Side-chain swaps in a minibinder against the putative hydrolase EbsB

The target was EbsB, a putative hydrolase from bacteria, and the sequence used may represent a single domain of the protein.

Target sequence: MLRIYVDAATKGNPGESGGGIVYLTDQSRQQLHVPLGIVSNHEAEFKVLIEALKKAIANEDNQQTVLLHSDSKIVVQTIEKNYAKNEKYQPYLAEYQQLEKNFPLLLIEWLPESQNKAADMLARQALQKFYPNKK

The site consisted mainly of β-strands, with a helix and some loops alongside. The binder was a 75-residue minibinder that met this surface with two helices.

Starting binder sequence: MSEEERRRARLQAISASLLDAMEGLQRIRAELNRMLKSGDRGGLSVETIEFLISVITAIIDGLKGMYRAVRRQLM

In silico complex, binder last:
């Protein structure tokens, strides 16, 4: 089973955004920093989830059960309902739907922020790594 | 063990069993797909295999809904 935890950190709303990914296989634990560009905080949560799924496909880890965790209720609810009322999120849902086709069994699960501290720390580190304060 | 700890343990056990069921059904679906790709169908028609895959897919989708409902009670 592949277990993934994602979180995003945004400087402003919208603003420069960093993603954190905890990527757990049976043999390894990876901690990843990803740049997410300038987006709203909710968009950043969609983007980091999408980047994690792309990573799973690139690593050829997608043929096993994949359990992905996010602390964003909006992201999880949008995926579960398979519908984005807010037009801003429709492109992210569409990309998720295309990626999902590569996963024989993919589960997206919500968890509280207090249980996602490692991914949150990685997201804040990514923000500083890719978008450091200048001057 | 407190009543809340017992309640959470039971719900966690149910969610784990639902996940195990989905994984078992996915293994069957994966084998049926391999039979279609290889042409070694064990005496089953293509139509029969496609029907079984469609039924298993529907059951997995229902189990995902049950899994999400149980997990929400743990939030």
């Amino acid at each position: 089973m592949l277990r993934i935890y994602v979180d995003a950190a945004t400087k402003g709303n919208p603003g420069e955004s960093g993603g954190g990914i905890v990527y757990l296989t049976d043999q390894s634990r990876q901690q990843l920093h990803v740049p997410l560009g300038i987006v709203s905080n909710h968009e950043a949560e969609f983007k980091v989830l999408i980047e994690a799924l792309k990573k799973a496909i690139a690593n050829e880890d997608n043929q096993q059960t994949v359990l992905l965790h996010s602390d964003s209720k909006i992201v999880v609810q949008t995926i579960e309902k398979n519908y984005a009322k807010n037009e801003k999120y429709q492109p992210y849902l569409a990309e998720y739907q295309q990626l999902e086709k590569n996963f024989p069994l993919l589960l997206i699960e919500w968890l509280p922020e207090s249980q996602n501290k490692a991914a949150d720390m990685l997201a804040r580190q990514a923000l500083q790594k890719f978008y450091p304060n200048k001057k | 063990m407190s009543e809340e700890e017992r309640r959470r343990a039971r719900l966690q056990a149910i969610s784990a069993s639902l996940l195990d069921a989905m994984e078992g059904l996915q293994r069957i679906r994966a084998e049926l797909n391999r039979m279609l790709k290889s042409g070694d169908r064990g005496g089953l028609s293509v139509e029969t295999i496609e029907f079984l895959i469609s039924v298993i897919t529907a059951i997995i989708d229902g189990l995902k809904g049950m899994y999400r409902a149980v997990r929400r009670q743990l939030m």

On the target, the strands supplied R3, L67, L105, L107, I108, E109 and W110, the helix supplied K73, V76, Q77 and E80, and the loops supplied M1, Q63, T65 and P104. All structures and outcomes here were computed, and no affinity was measured.

In the first helix of the starting binder, L19 lay against target M1, M22 against target L107, and Q26 against target P104 and L105. Binder E23 hydrogen-bonded to target T65, and binder R29 to the backbone of target P104. In the second helix, K64 and Y67 rested on target L107, Y67 and R71 engaged target E109, and R68 and R72 met target E80. The binder's last residue, M75, touched target W110. Each mutant was built on the best design so far, called the incumbent, and compared with it.

Mutant 1. L19W was predicted to diminish binding sharply. Leucine at this first-helix position had touched only target M1, whereas tryptophan also spread over target T65, L67 and L107. Binder K64 picked up a hydrogen bond to the backbone of target L106, but binder M22 lost its contact with target L107. The bulky indole may have crowded the strand surface and displaced its neighbour, so that touching more of the target made for a poorer fit. The starting design remained the incumbent.

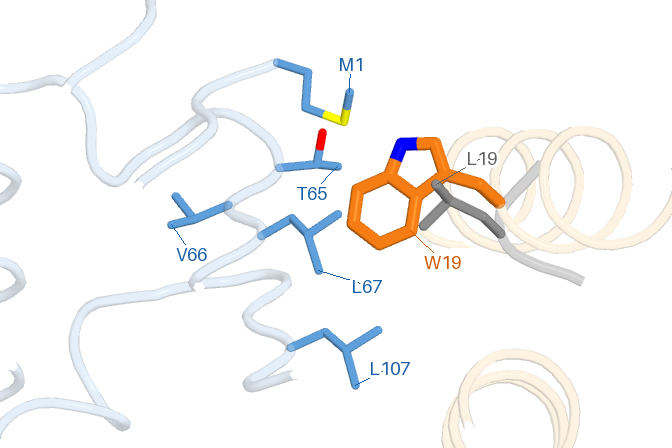
The L19W swap near target M1, T65, L67 and L107, with the old side chain in gray, the new one in orange and target residues in blue. Here and below, any dashes link polar atoms that lie close in one sampled model; a bond that most other predictions lack is treated as absent in the text.

Mutant 2. I60L left predicted affinity essentially unchanged. The isoleucine, in the second helix, had only grazed target L105, and its isomer leucine made no lasting contact. Elsewhere, binder M75 reached target K73 while binder K64 came away from target L107. Position 60 seemed too peripheral for a change in branching to matter, and the swap was not kept.

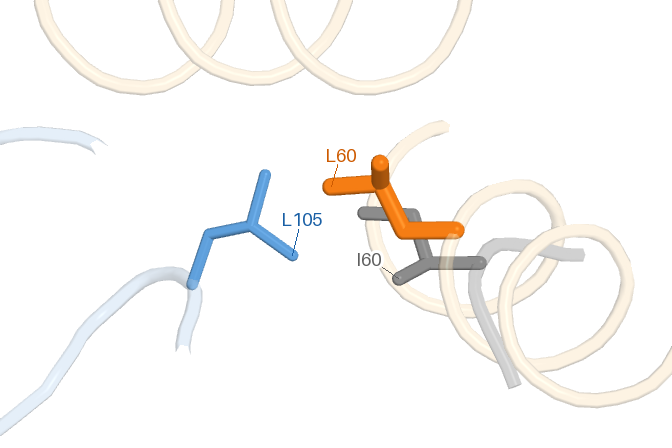
I60L on the binder, shown with target L105.

Mutant 3. R68F was favored by the calculation. Arginine in the second helix had leaned on target E80 without forming a salt bridge. Phenylalanine preserved that contact and extended to target L107, and binder M75 gained a contact with target K73. A likely reading was that the charge had been contributing little, while the ring could cover some of a hydrophobic strand residue. This mutant became the incumbent.

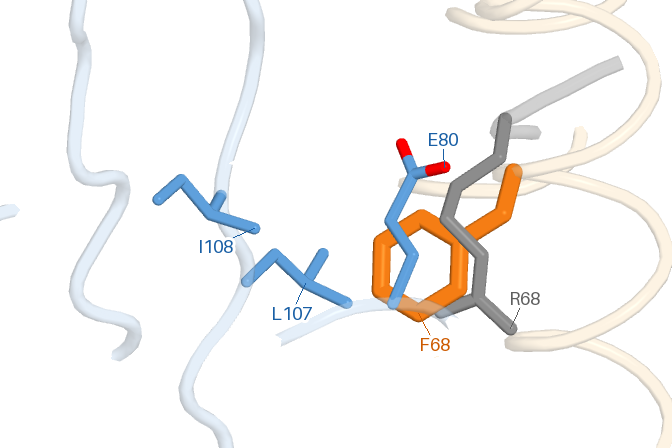
R68F beside target E80, L107 and I108.

Mutant 4. Q26M was expected neither to help nor to hurt. In the incumbent, this first-helix glutamine sat against target P104. Methionine touched target Q64 and L105 as well, and binder K64 formed a salt bridge with target E100. The added contacts brought no clear gain, perhaps because they lay at an exposed edge of the site. Glutamine was retained.

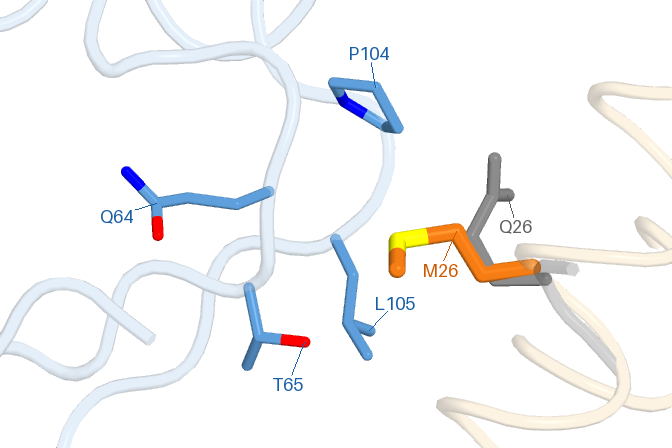
Q26M among target Q64, T65, P104 and L105.

Mutant 5. L19A, E23Q and Y67E together gave a much lower predicted affinity. The binder could no longer be placed reliably on the target, so there were no new contacts to interpret. Beforehand, L19 had touched target M1, E23 had hydrogen-bonded to target T65, and Y67 had covered target L107 and hydrogen-bonded to target E109. Trimming a hydrophobic side chain or setting a carboxylate beside target E109 could each have been costly, but the effects of the three swaps could not be separated. None was carried forward.

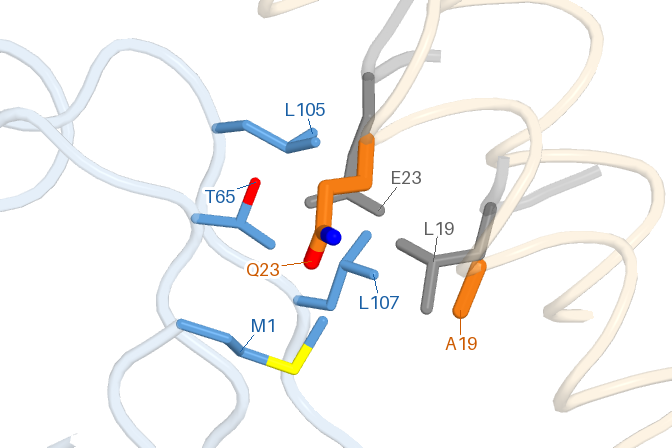
The E23Q and L19A swaps with target M1, T65, L105 and L107.

Mutant 6. E23D was predicted to boost binding greatly. Glutamate in the first helix had rested on target T65 and hydrogen-bonded to it. Aspartate kept the hydrogen bond and settled against target M1. Across the interface, binder R71 gained a hydrogen bond to the backbone of target W110, while binder M22 left target L105 and binder F68 left target L107. Aspartate carries the same charge on a side chain one methylene shorter, so it may have let the helix seat more snugly while still pairing with the threonine. The new incumbent carried E23D and R68F.

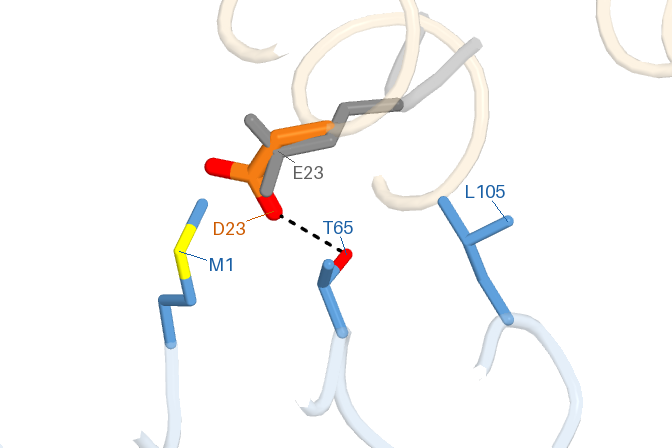
E23D next to target M1, T65 and L105.

Mutant 7. Y67H made little difference to predicted binding. The second-helix tyrosine had lain across target L107 and E109 and hydrogen-bonded to the latter. Histidine gave up the leucine but still rested on the glutamate and hydrogen-bonded to it. Binder R72 lost its salt bridge with target E80. A smaller polar ring apparently did enough of the same job, and the incumbent kept its tyrosine.

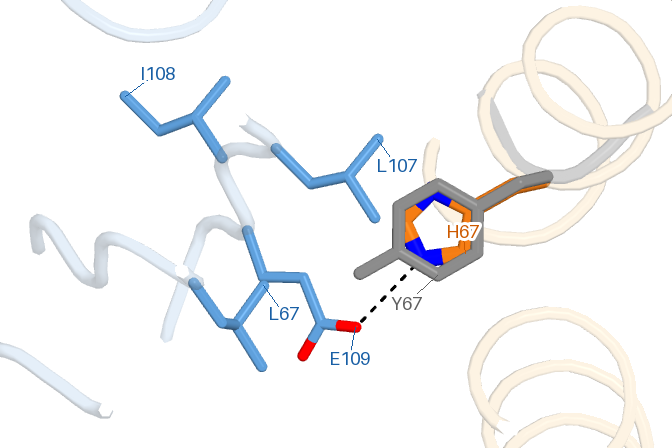
Y67H facing target L67, L107, I108 and E109.

Mutant 8. Y67R was strongly disfavored by the calculation. Arginine formed a salt bridge with target E109 but lacked the tyrosine's close fit against target L107 and E109. The end of the binder also loosened, as R72 lost its salt bridge with target E80 and M75 withdrew from target K73 and V76. Set beside the histidine result, this suggested that a hydrogen-bonding ring lying against the glutamate mattered more than an opposite charge on a flexible chain. The swap was dropped.

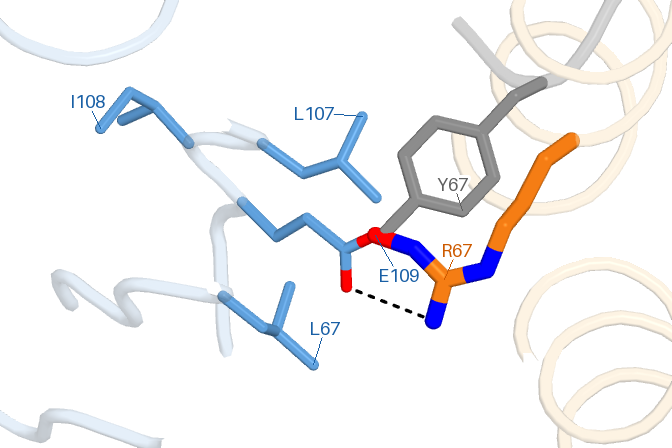
Y67R alongside target L67, L107, I108 and E109.

Mutant 9. With L19V, predicted affinity stayed about level. Valine held the leucine's contact with target M1 and added one with target L107, and binder Y67 gained a hydrogen bond to the backbone of target I108. A smaller aliphatic residue appeared to fit here without offering an advantage, so leucine stayed.

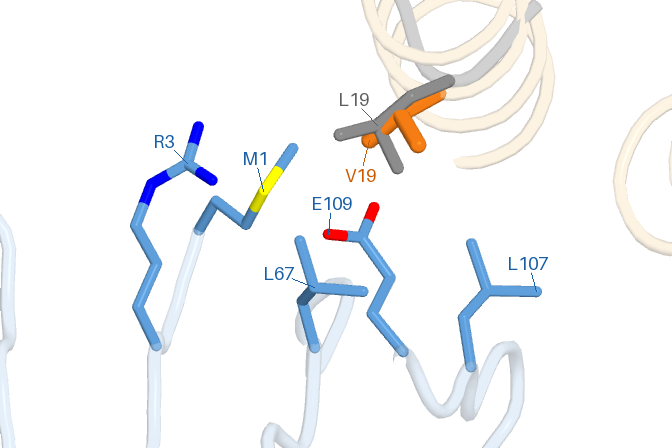
L19V amid target M1, R3, L67, L107 and E109.

Mutant 10. L19F was expected to hurt binding. Like tryptophan earlier, phenylalanine reached beyond target M1 to target T65, L67 and L107. Again a neighbour lost a contact, this time binder D23 with target M1. Since both aromatic residues fared poorly and valine was tolerated, the space probably suited a modest aliphatic side chain better than a ring. The incumbent was unchanged.

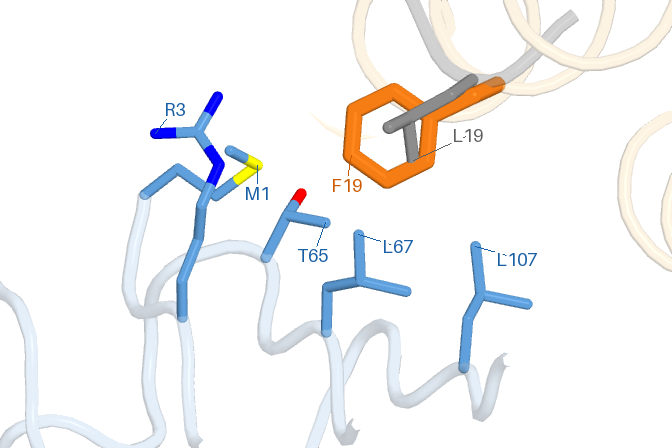
L19F with target M1, R3, T65, L67 and L107.

Mutant 11. D23F lowered predicted affinity by a wide margin. Phenylalanine lay against target T65 but could not replace the aspartate's hydrogen bond to it, and both this residue and binder L19 lost touch with target M1. The result fitted the idea that position 23 worked best with a short hydrogen-bond acceptor, although the added bulk and the lost polarity could not be told apart. Aspartate was kept.

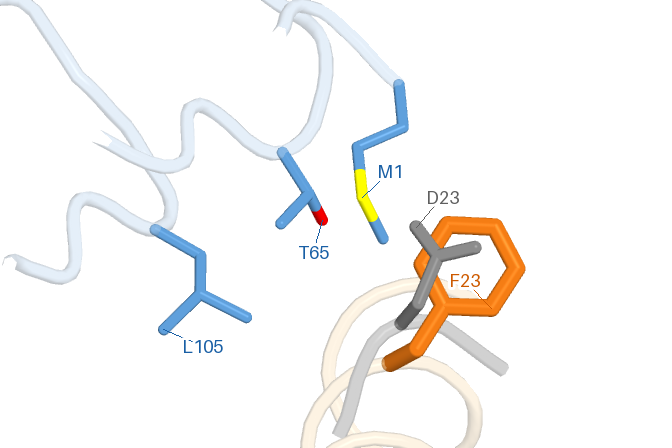
D23F near target M1, T65 and L105.

Mutant 12. The calculation disfavored M75R. Methionine, in the loop at the binder's C-terminus, had nestled among target K73, V76, Q77 and W110. Of these, arginine retained only W110. It formed a salt bridge with target E80, but binder R72 lost its own bridge to that residue. In effect, one ion pair seemed to have replaced another at the cost of nonpolar contact with the target helix. Methionine remained in place.

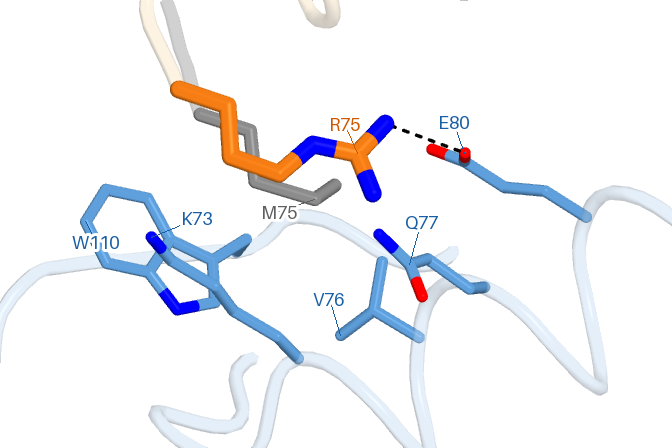
M75R among target K73, V76, Q77, E80 and W110.

Mutant 13. Y67H, F68R and R71N, all in the second helix, were together predicted to leave binding much as it was. Histidine again touched and hydrogen-bonded to target E109 without reaching target L107, and arginine rested on target E80 as the phenylalanine had. Asparagine stayed against target E109 but gave up the salt bridge to it and the hydrogen bond to the backbone of target W110. Those polar links appeared dispensable in this combination, though opposing effects might have cancelled. The combination was not adopted.

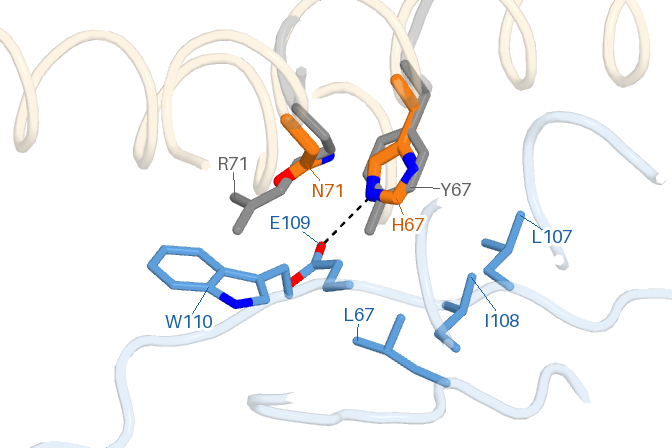
The Y67H and R71N swaps with target L107, I108, E109 and W110.

Mutant 14. K64L was predicted to diminish binding. The second-helix lysine had lain against target L107, whereas leucine only brushed it, and binder Y67 lost its close packing with target E109. Lysine's long run of methylenes can serve as a hydrophobic surface, and the shorter, branched leucine probably lacked the reach to do the same here. Lysine was retained.

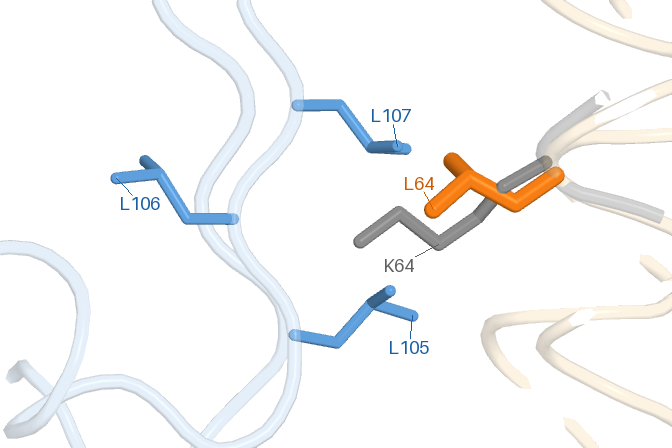
K64L beside target L105, L106 and L107.

Mutant 15. F68Q came out roughly neutral in the calculation. Glutamine leaned on target E80 just as phenylalanine had, and no other contact changed. The ring's earlier benefit had coincided with a contact to target L107, which disappeared when E23D was introduced. Without it, phenylalanine may have offered little that a polar side chain could not. The incumbent stood.

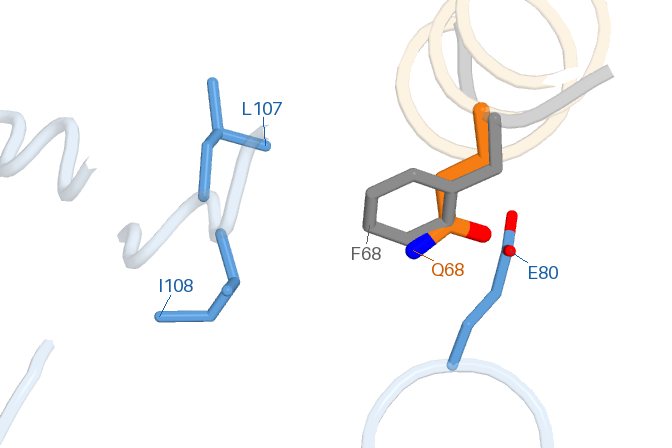
F68Q next to target E80, L107 and I108.

Mutant 16. L52M, F68R and R71N together were expected to help binding. All three lay in the second helix. Position 52 had no persistent contact with the target as either leucine or methionine, and arginine at 68 took over the contact with target E80. Asparagine at 71 only skimmed target E109, losing the salt bridge and the hydrogen bond to the backbone of target W110, and binder Y67 no longer pressed against target E109. These contacts did not explain the gain. Mutant 13 had shared two of the swaps but differed at both 52 and 67, so L52M could not be credited alone. All three swaps were carried forward.

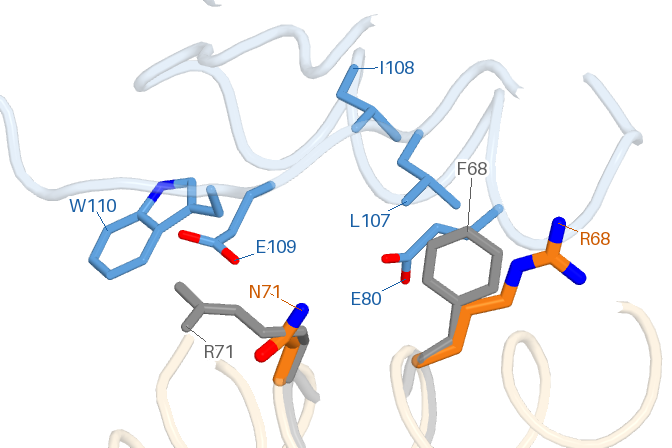
The R71N and F68R swaps with target E80, L107, E109 and W110.

Mutant 16 was the best design overall, with a confidently modelled interface and a predicted affinity far higher than that of the start. It differed from the starting binder by E23D, L52M and R71N, position 68 having returned to arginine.

Final binder sequence: MSEEERRRARLQAISASLLDAMDGLQRIRAELNRMLKSGDRGGLSVETIEFMISVITAIIDGLKGMYRAVNRQLM

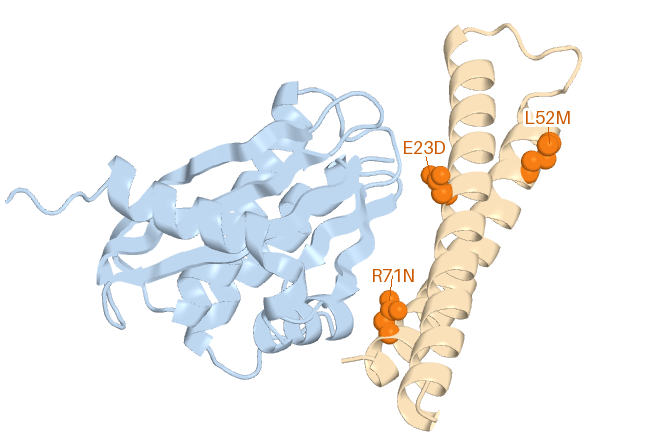
The whole final complex, with the target in pale blue, the binder in pale orange and the side chains that differ from the start as orange spheres.

Taken together, the predictions favored a binder that covered the hydrophobic strand residues of EbsB and placed hydrogen bonds around them. Binder M22, K64 and Y67 shared target L107, while binder Q26 lay on target L105 and binder R29 bonded to the backbone of target P104. The clearest preference was at binder position 23, where a short aspartate paired with target T65 did far better than glutamate or phenylalanine. Position 19 suited leucine or valine against target M1, and position 67 suited a hydrogen-bonding ring, tyrosine or histidine, facing target E109. The calculation preferred the long lysine at 64, and methionine at 75 between the target's helix and its W110. Binder positions 26, 60 and 68 were more tolerant, the last once D23 was present, and the salt bridge from 71 could be given up in the combinations tried.

The predictions argued against aromatic bulk at binder positions 19 and 23, leucine at 64, and arginine at 67 or 75. On this surface, extra contacts or a new salt bridge were not expected to help when they came at the expense of a side chain that already fitted well.